User: Which surface does this antibody Fv cover on its target, an archaeal methylated-DNA-[protein]-cysteine S-methyltransferase DNA binding domain-containing protein?

Target: MKHKTQFERDVLVATYRIPKGKLSTYKRIAMKIGRPKAYRAVANALHKNPLWPIIPCHRVVSSDGSFSGPKKGANARRNSLEKEGIPIIDGKAKITSQTLF

Starting Fv: VH: QVQLVQSGAEVKKPGASVKVSCKGSGYDFEFHDMHWVRQAPGQRLEWIGEIEILISEAYYNQKFKGRVTLTVDISASTAYMELSSLRSEDTAVYYCAREGGDSDPLWGTLVWGQGTLVTVSS VL: DVVMTQSPLSLPVTPGEPASISCRSSQSLEDYTGYNDLNWYLQKPGQSPQLLIYGASNRASGVPDRFSGSGSGTDFTLKISRVEAEDVGVYYCMQSFHWPLTFGQGTKVEIK

Co-folded model of the target and the binder:
């Protein structure tokens, strides 16, 4: 983490806090770190996450429940989130008030 | 094709409230934030706020906090902006605007409704 | 609030000639990846704003290639290589990087 920008570190820390069985969105992570419109930058920071699964980037999805990025990585994140108990419907995570962090 | 159709023009007296509707079609309504922006005669475009539709969570420009309420009816694919305690300086065209999806290169861009003129006069 | 300053505010042009519009922000709009959250909209007479350019330099679908955007950080430019009659209207820059979203004053382009 010492070669990461403060923005990247803030994203990784906020993501670390997401409990197993919960999920969040790029928008909500951006909001939690005080940068509410920086969703694109959040997605890029999580794509470069070197500490998976300690930093559980698989718990962060697009606002419609889809998994962004290259297909292989997206499939791995979907499978990991499904194993944690989040329903996957038509390839997308089911977002509810009970699971949204 | 994304379309946003707003309710018609309104004439109000000072101290009244106005509620403008915005019906969205041609996209998955609940997965795109709805923004509200106004333009008074001779003034800049001014962002009022946005609502995250799926969870009905609104975020307001501090300038309007306490006077504006953003709501949605997902089943009707309709967003609403209510502005209370109207003053003459609230005379403006009010726009709804749908934000692009966060898996889309158009992320953060806006598609605008036709605008609703609200006139506040004695 | 991030202040967006456009120049000029009025731009009369002869058809076929180039036009250039400047937009400056009081804070950087560049994220850590180098992307700039600066968009350009055109409001033609009697119409609502329409997206022209996103991310400082990318043309929206259906926008003619005579429109180009450039710049980064705090300093941005929209250029029209050969102005046509249908290009008249008010051009706005908008930043979507900082709370609240803010717009430039607008640049009215008209045929002289």
């Amino acid at each position: 983490m010492k070669h990461k920008t403060q923005f990247e570190r803030d994203v990784l820390v906020a993501t670390y806090r997401i409990p197993k069985g919960k999920l969040s969105t790029y928008k909500r992570i951006a909001m939690k770190i005080g940068r509410p419109k920086a969703y694109r930058a959040v997605a890029n920071a999580l794509h470069k996450n070197p500490l998976w699964p300690i930093i559980p980037c698989h718990r962060v999805v697009s606002s419609d429940g889809s998994f962004s990025g290259p297909k292989k990585g997206a499939n791995a994140r979907r499978n990991s989130l499904e194993k944690e108990g989040i329903p996957i419907i038509d390839g997308k995570a089911k977002i509810t008030s009970q699971t949204l962090f | 094709q994304v379309q946003l159709v707003q309710s018609g023009a309104e004439v109000k007296k000072p101290g009244a409230s106005v509620k403008v509707s915005c019906k969205g079609s041609g996209y998955d309504f609940e997965f795109h934030d709805m923004h509200w922006v106004r333009q008074a005669p001779g003034q800049r475009l001014e962002w009022i706020g946005e609502i995250e539709i799926l969870i009905s969570e609104a975020y307001y420009n501090q300038k309007f906090k306490g006077r504006v309420t953003l709501t949605v009816d997902i089943s009707a694919s309709t967003a609403y902006m209510e502005l209370s305690s109207l003053r003459s300086e609230d005379t403006a065209v009010y726009y709804c605007a749908r934000e692009g999806g966060d898996s889309d290169p158009l992320w953060g861009t806006l598609v605008w409704g036709q605008g609703t003129l609200v006139t506040v006069s004695s | 609030d991030v202040v967006m300053t456009q120049s000029p505010l009025s731009l009369p042009v002869t058809p076929g000639e180039p036009a250039s519009i400047s937009c400056r922000s009081s804070q950087s709009l560049e994220d850590y990846t180098g992307y700039n959250d600066l968009n350009w909209y055109l409001q033609k007479p009697g119409q609502s704003p329409q997206l022209l350019i996103y991310g400082a330099s990318n043309r929206a679908s259906g926008v003619p290639d005579r429109f180009s955007g450039s710049g980064s950080g705090t300093d941005f430019t929209l250029k029209i290589s050969r102005v046509e009659a249908e290009d008249v209207g008010v051009y706005y820059c908008m930043q979507s990087f900082h709370w609240p979203l803010t717009f430039g004053q607008g640049t009215k382009v008209e045929i002289k």

Reply: It covers helices and loops bearing the basic target residues K27, R28, K37 and R40, flanked by patches around F7 and I95. Numbering runs sequentially along each chain, without an antibody scheme. All structures and outcomes here are computed, with no experiment behind them. Each candidate is compared with the template, the best design so far.

User: Would P to S at heavy position 105 and W to L at light 99 hurt binding?

Reply: Yes, they are predicted to hurt badly. Light W99 rests on target P36, while heavy P105 grazes target R40. The candidate has no reliable pose, so lost packing or loop rigidity is only a guess.

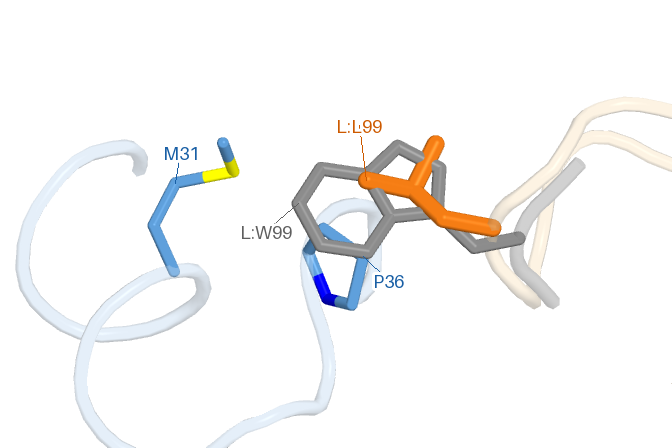
W to L at light 99 near target M31 and P36, with the old side chain gray, the new orange and target residues blue. Dashes in these pictures mark polar contacts in a single prediction; the text counts only contacts that most of the models share.

User: How would H to E at heavy position 35 and D to L at light 37 change engagement?

Reply: They should strengthen it, making this the template. Both old residues only brush target K37. Now heavy E35 forms a salt bridge with it, and light L37 packs against target K37 and A38. Either substitution could be responsible.

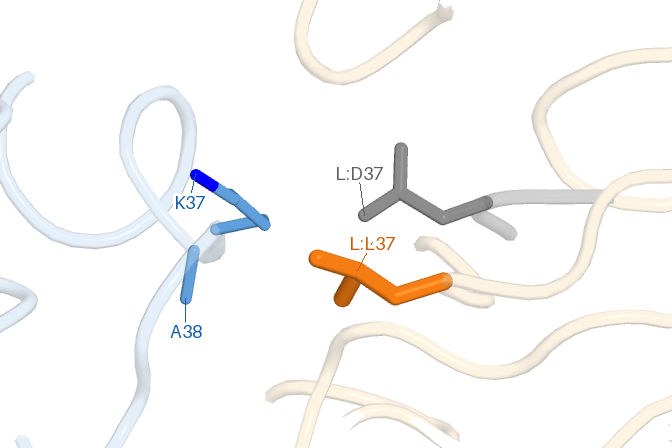
D to L at light 37, beside target K37 and A38.

User: I'm worried F to Y at heavy position 31 and E to H at heavy 35 might wreck binding. Should I be?

Reply: No, predicted binding improves, and both carry forward. Heavy 31 trades packing on target D64 for a hydrogen bond to the target's I95 backbone. Heavy 35 gives up its salt bridge, which therefore seems dispensable.

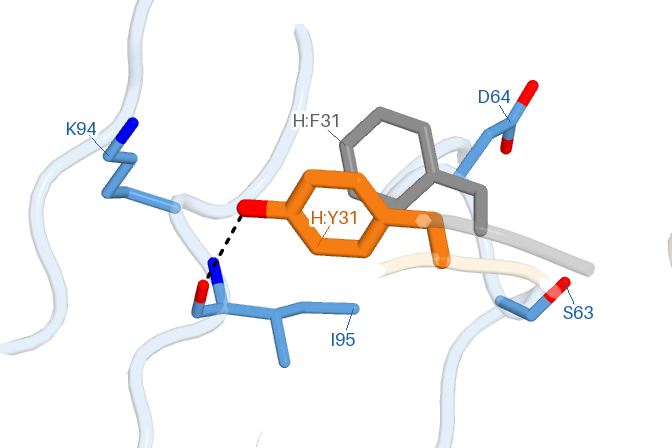
F to Y at heavy 31, near target D64 and I95.

User: Do E to R at heavy position 99 and Y to N at light 32 disrupt association?

Reply: Yes, severely in the prediction, leaving no credible pose. Heavy E99 pairs with target K37, which arginine would likely repel. Light Y32 lies across target F7, E8, A41, N44 and A45, probably too broad a patch for asparagine.

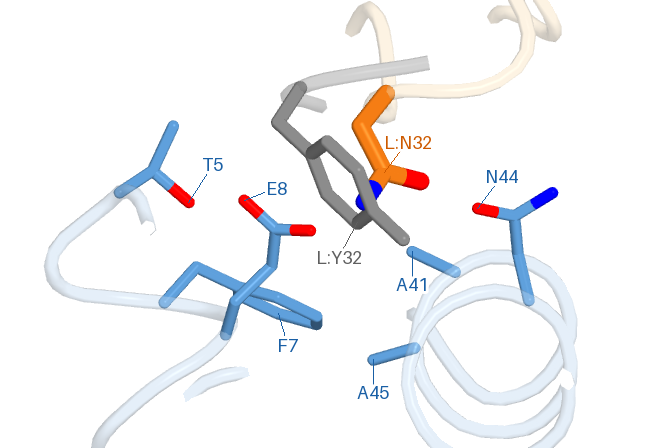
Y to N at light 32, overlaid on the template pose near target F7 and N44.

User: Would W to L at heavy position 107 and H to Q at light 98 hurt binding?

Reply: Yes, they are expected to. Heavy L107 keeps tryptophan's contact with target Y39 but loses R40, and light Q98 drops the hydrogen bond to target R35. Their costs cannot be separated.

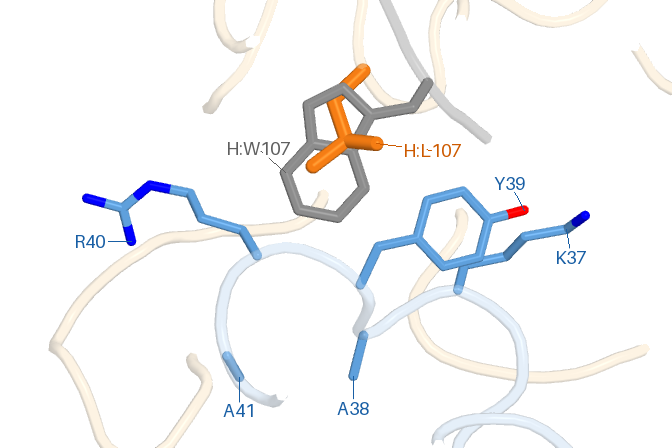
W to L at heavy 107, beside target Y39 and R40.

User: How would E to R at heavy position 57 and D to R at light 31 change engagement?

Reply: Modelled engagement weakens sharply, with no dependable pose. Heavy E57 pairs with target R28, and light D31 sits against target A41. Arginines facing this basic surface plausibly bring repulsion.

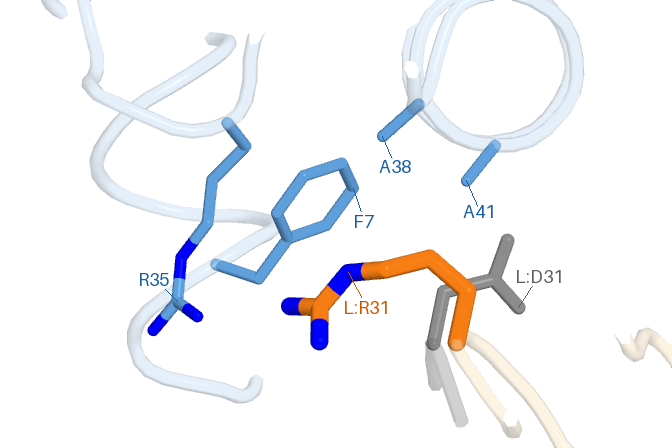
D to R at light 31, near target R35 and A41.

User: Should I worry about Y to F at heavy position 31, G to L at heavy 101 and W to G at heavy 107?

Reply: No, they should greatly enhance binding, and this becomes the template. Heavy L101 packs against target S63 and D64, where glycine had no stable contact, and heavy F31 returns to D64. Heavy G107 only skims target Y39, so the tryptophan's packing appears expendable here. Heavy S103 also gains a hydrogen bond to target S62. No substitution can take sole credit.

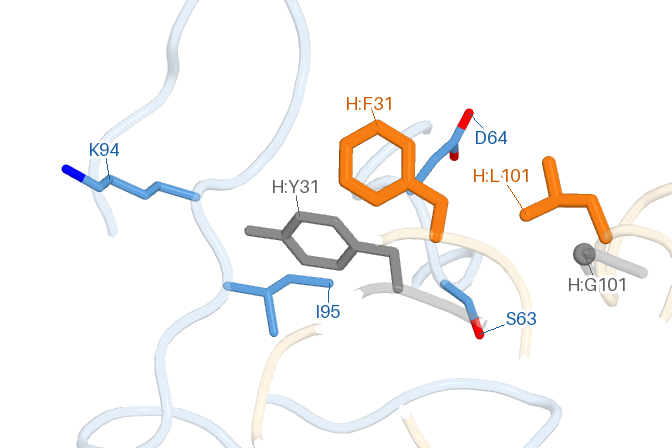
Y to F at heavy 31 and G to L at heavy 101, near target S63 and D64.

User: Do W to A at light position 99 and L to G at light 101 disrupt association?

Reply: Yes, predicted association suffers greatly. Light W99 covers target M31, G34 and P36, whereas alanine reaches only P36. Light G101 loses leucine's hold on that proline. This patch seems to need hydrophobic bulk.

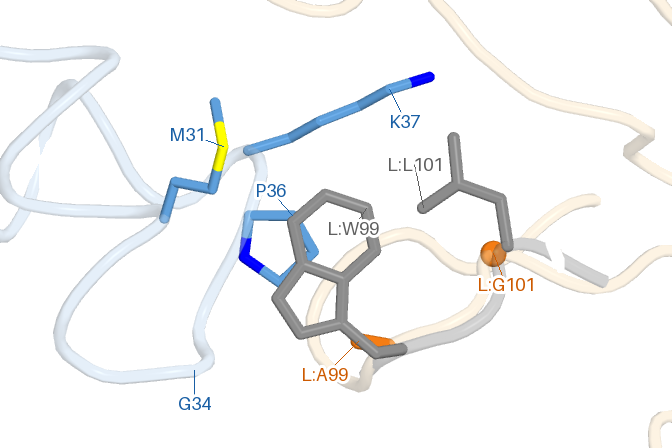
W to A at light 99 and L to G at light 101, near target M31 and P36.

User: Would E to Y at heavy position 52 and F to Y at light 97 hurt binding?

Reply: Yes, they are predicted to. Heavy Y52 touches target K27 and L100 but forfeits glutamate's salt bridges to K27 and R28. Light 97 keeps its packing on target R35 and A38, so the lost charge is the likelier cause.

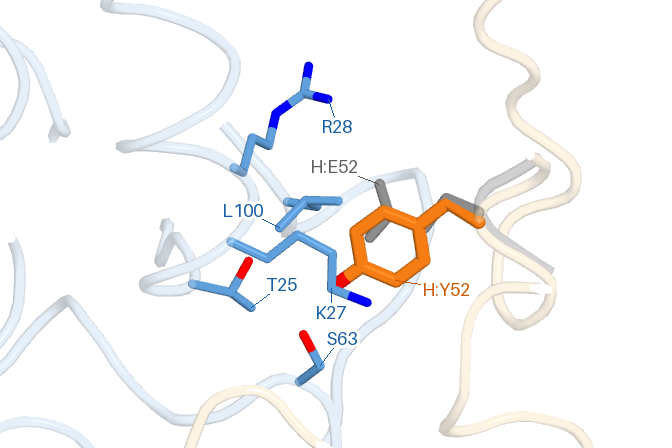
E to Y at heavy 52, near target K27, R28 and L100.

User: How would F to Y at heavy position 31 and I to T at heavy 55 change engagement?

Reply: It should weaken greatly. The pose shifts, heavy 31 leaves target D64, and heavy 55 leaves target S97 and L100. Since heavy Y31 appears in an earlier improvement, suspicion falls on the smaller, polar threonine, though tyrosine may fit this template differently.

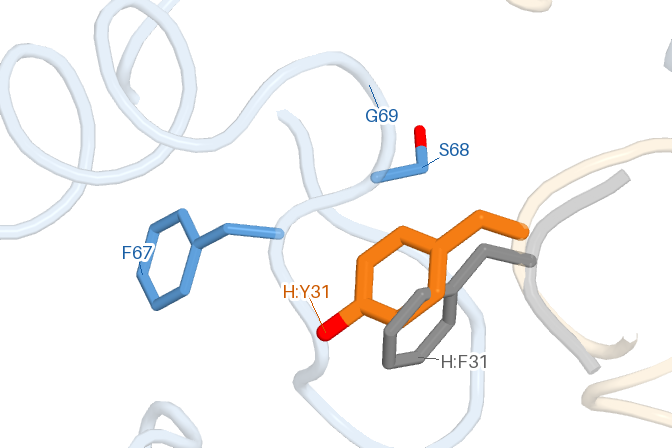
F to Y at heavy 31 near target F67 and S68, with the template overlaid on the new pose.

User: Might D to L at heavy position 33, L to R at heavy 54 and Y to R at light 32 wreck binding?

Reply: Yes, computed binding is far worse, and no trustworthy pose emerges. The substitutions probably sacrifice heavy D33's salt bridge to target K27, heavy L54's nonpolar contact with target I95 and light Y32's broad packing.

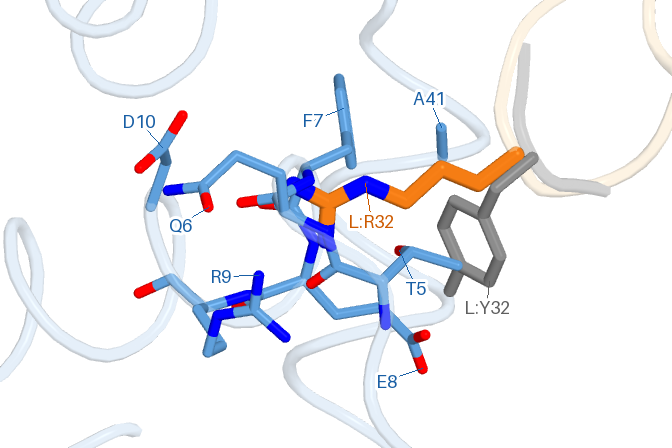
Y to R at light 32, overlaid on the template pose near target F7 and E8.

User: Do I to V at heavy position 55 and S to A at light 96 disrupt association?

Reply: No, predicted association is about the same, and the template stays. Heavy V55 still reaches target S97 and L100. Light 96 hydrogen-bonds to target K37 backbone to backbone, which alanine does too.

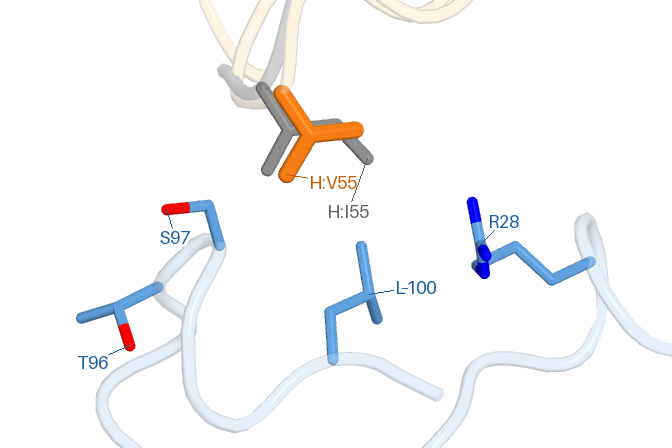
I to V at heavy 55, beside target S97 and L100.

User: Would D to N at heavy position 102, Y to F at light 35 and S to Y at light 96 hurt binding?

Reply: Yes, a large loss is predicted. Heavy D102 hydrogen-bonds to target S63 and the K27 backbone, while asparagine merely touches S63. Light Y96 loses the backbone bond to target K37, and light F35 still meets target R40. The missing hydrogen bonds may explain the drop.

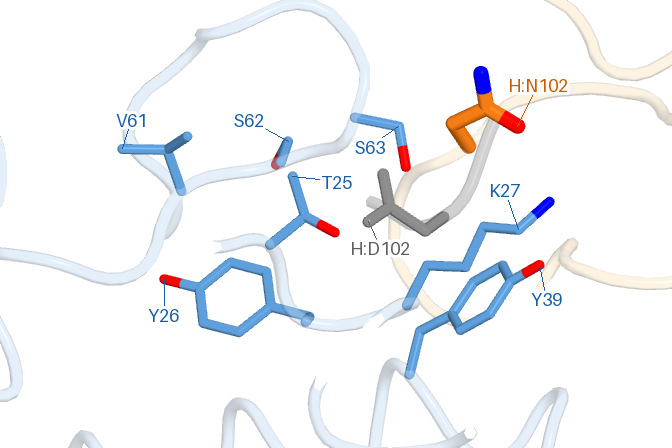
D to N at heavy 102, near target K27 and S63.

User: How would H to Q at heavy position 35 and L to Y at heavy 54 change engagement?

Reply: It is expected to fall steeply, with no convincing pose. Heavy H35 hardly reaches target K37, and heavy L54 rests on target I95. Tyrosine might crowd that spot, but the contacts leave the cause unclear.

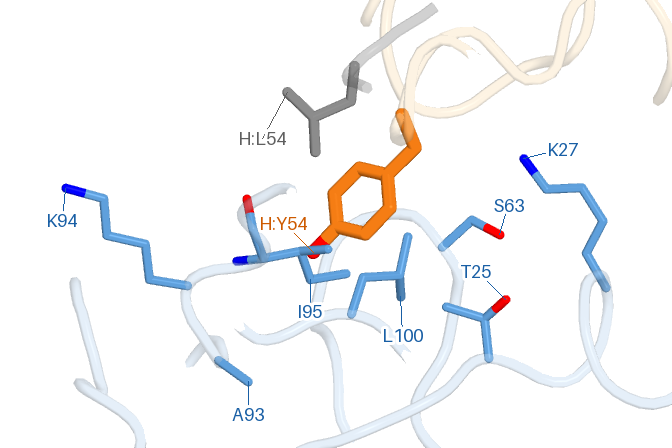
L to Y at heavy 54, overlaid on the template pose near target I95.

User: Should I worry about E to M at heavy position 52, I to H at heavy 55 and D to Y at heavy 102?

Reply: Yes, binding is predicted to worsen greatly. Heavy M52 exchanges salt bridges for contact with target M31, and heavy H55 keeps target L100 but loses S97. Heavy Y102 packs around target Y39 without aspartate's hydrogen bonds. Packing seems a poor replacement for these polar interactions.

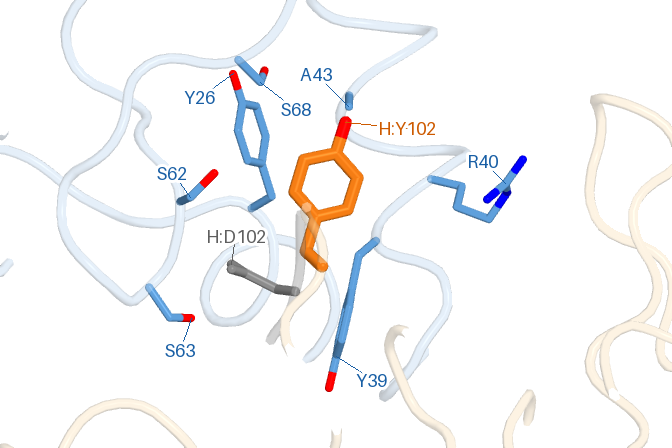
D to Y at heavy 102, near target Y26, Y39 and R40.

User: Do L to M at heavy position 54, E to Q at heavy 57 and T to Y at light 33 disrupt association?

Reply: Yes, modelled association is much weaker. The pose moves, heavy M54 loses target I95, and neutral heavy Q57 loses the salt bridge to target R28. Light Y33 keeps target A41 but trades N44 for F7. Any of these could drive the shift.

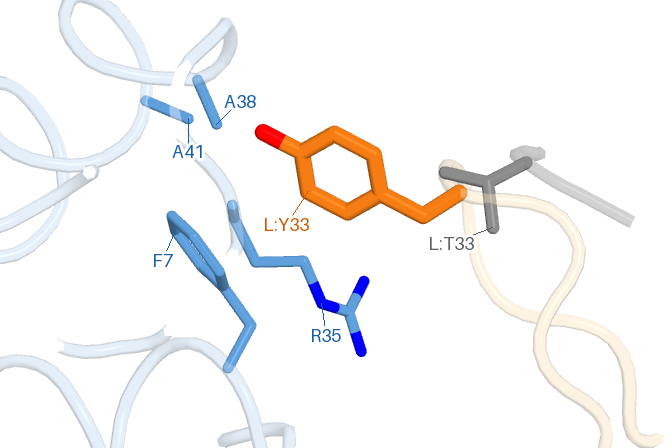
T to Y at light 33 near target F7 and A41, with the template overlaid on the new pose.

User: Which candidate is best overall?

Reply: The seventh, whose predicted binding is far better than the start's. Its net substitutions are D to L at light 37, G to L at heavy 101 and W to G at heavy 107.

Its sequence: VH: QVQLVQSGAEVKKPGASVKVSCKGSGYDFEFHDMHWVRQAPGQRLEWIGEIEILISEAYYNQKFKGRVTLTVDISASTAYMELSSLRSEDTAVYYCAREGLDSDPLGGTLVWGQGTLVTVSS VL: DVVMTQSPLSLPVTPGEPASISCRSSQSLEDYTGYNLLNWYLQKPGQSPQLLIYGASNRASGVPDRFSGSGSGTDFTLKISRVEAEDVGVYYCMQSFHWPLTFGQGTKVEIK

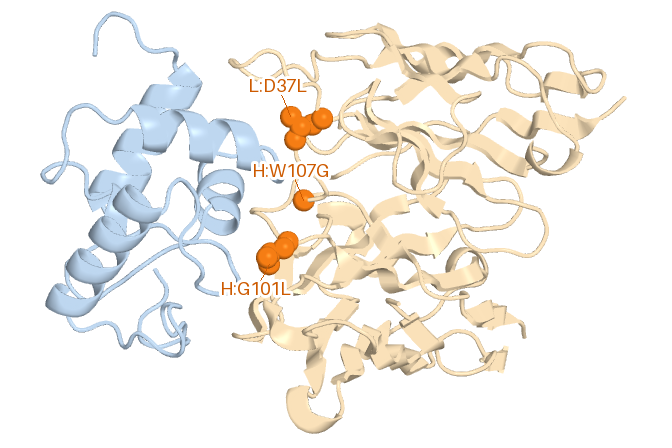
The final complex, with the target pale blue, the binder pale orange and side chains that differ from the start as orange spheres.

User: What does this target want from a binder?

Reply: The predictions favor acids facing its basic residues: heavy D33, E52 and E57 at target K27 and R28, and heavy E50 and E99 at target K37. Heavy D102 adds hydrogen bonds around target S63.

They also favor aromatics at light 32 and 99, over target F7 and P36 respectively, and leucines at light 37, heavy 54 and heavy 101. Heavy 55 accepts isoleucine or valine, light 96 suits a small residue, and heavy 107 can do without bulk.

Because the substitutions come in groups, these preferences are inferences. They argue against adding arginine, neutralizing those acids, shrinking those aromatics or making heavy 55 polar.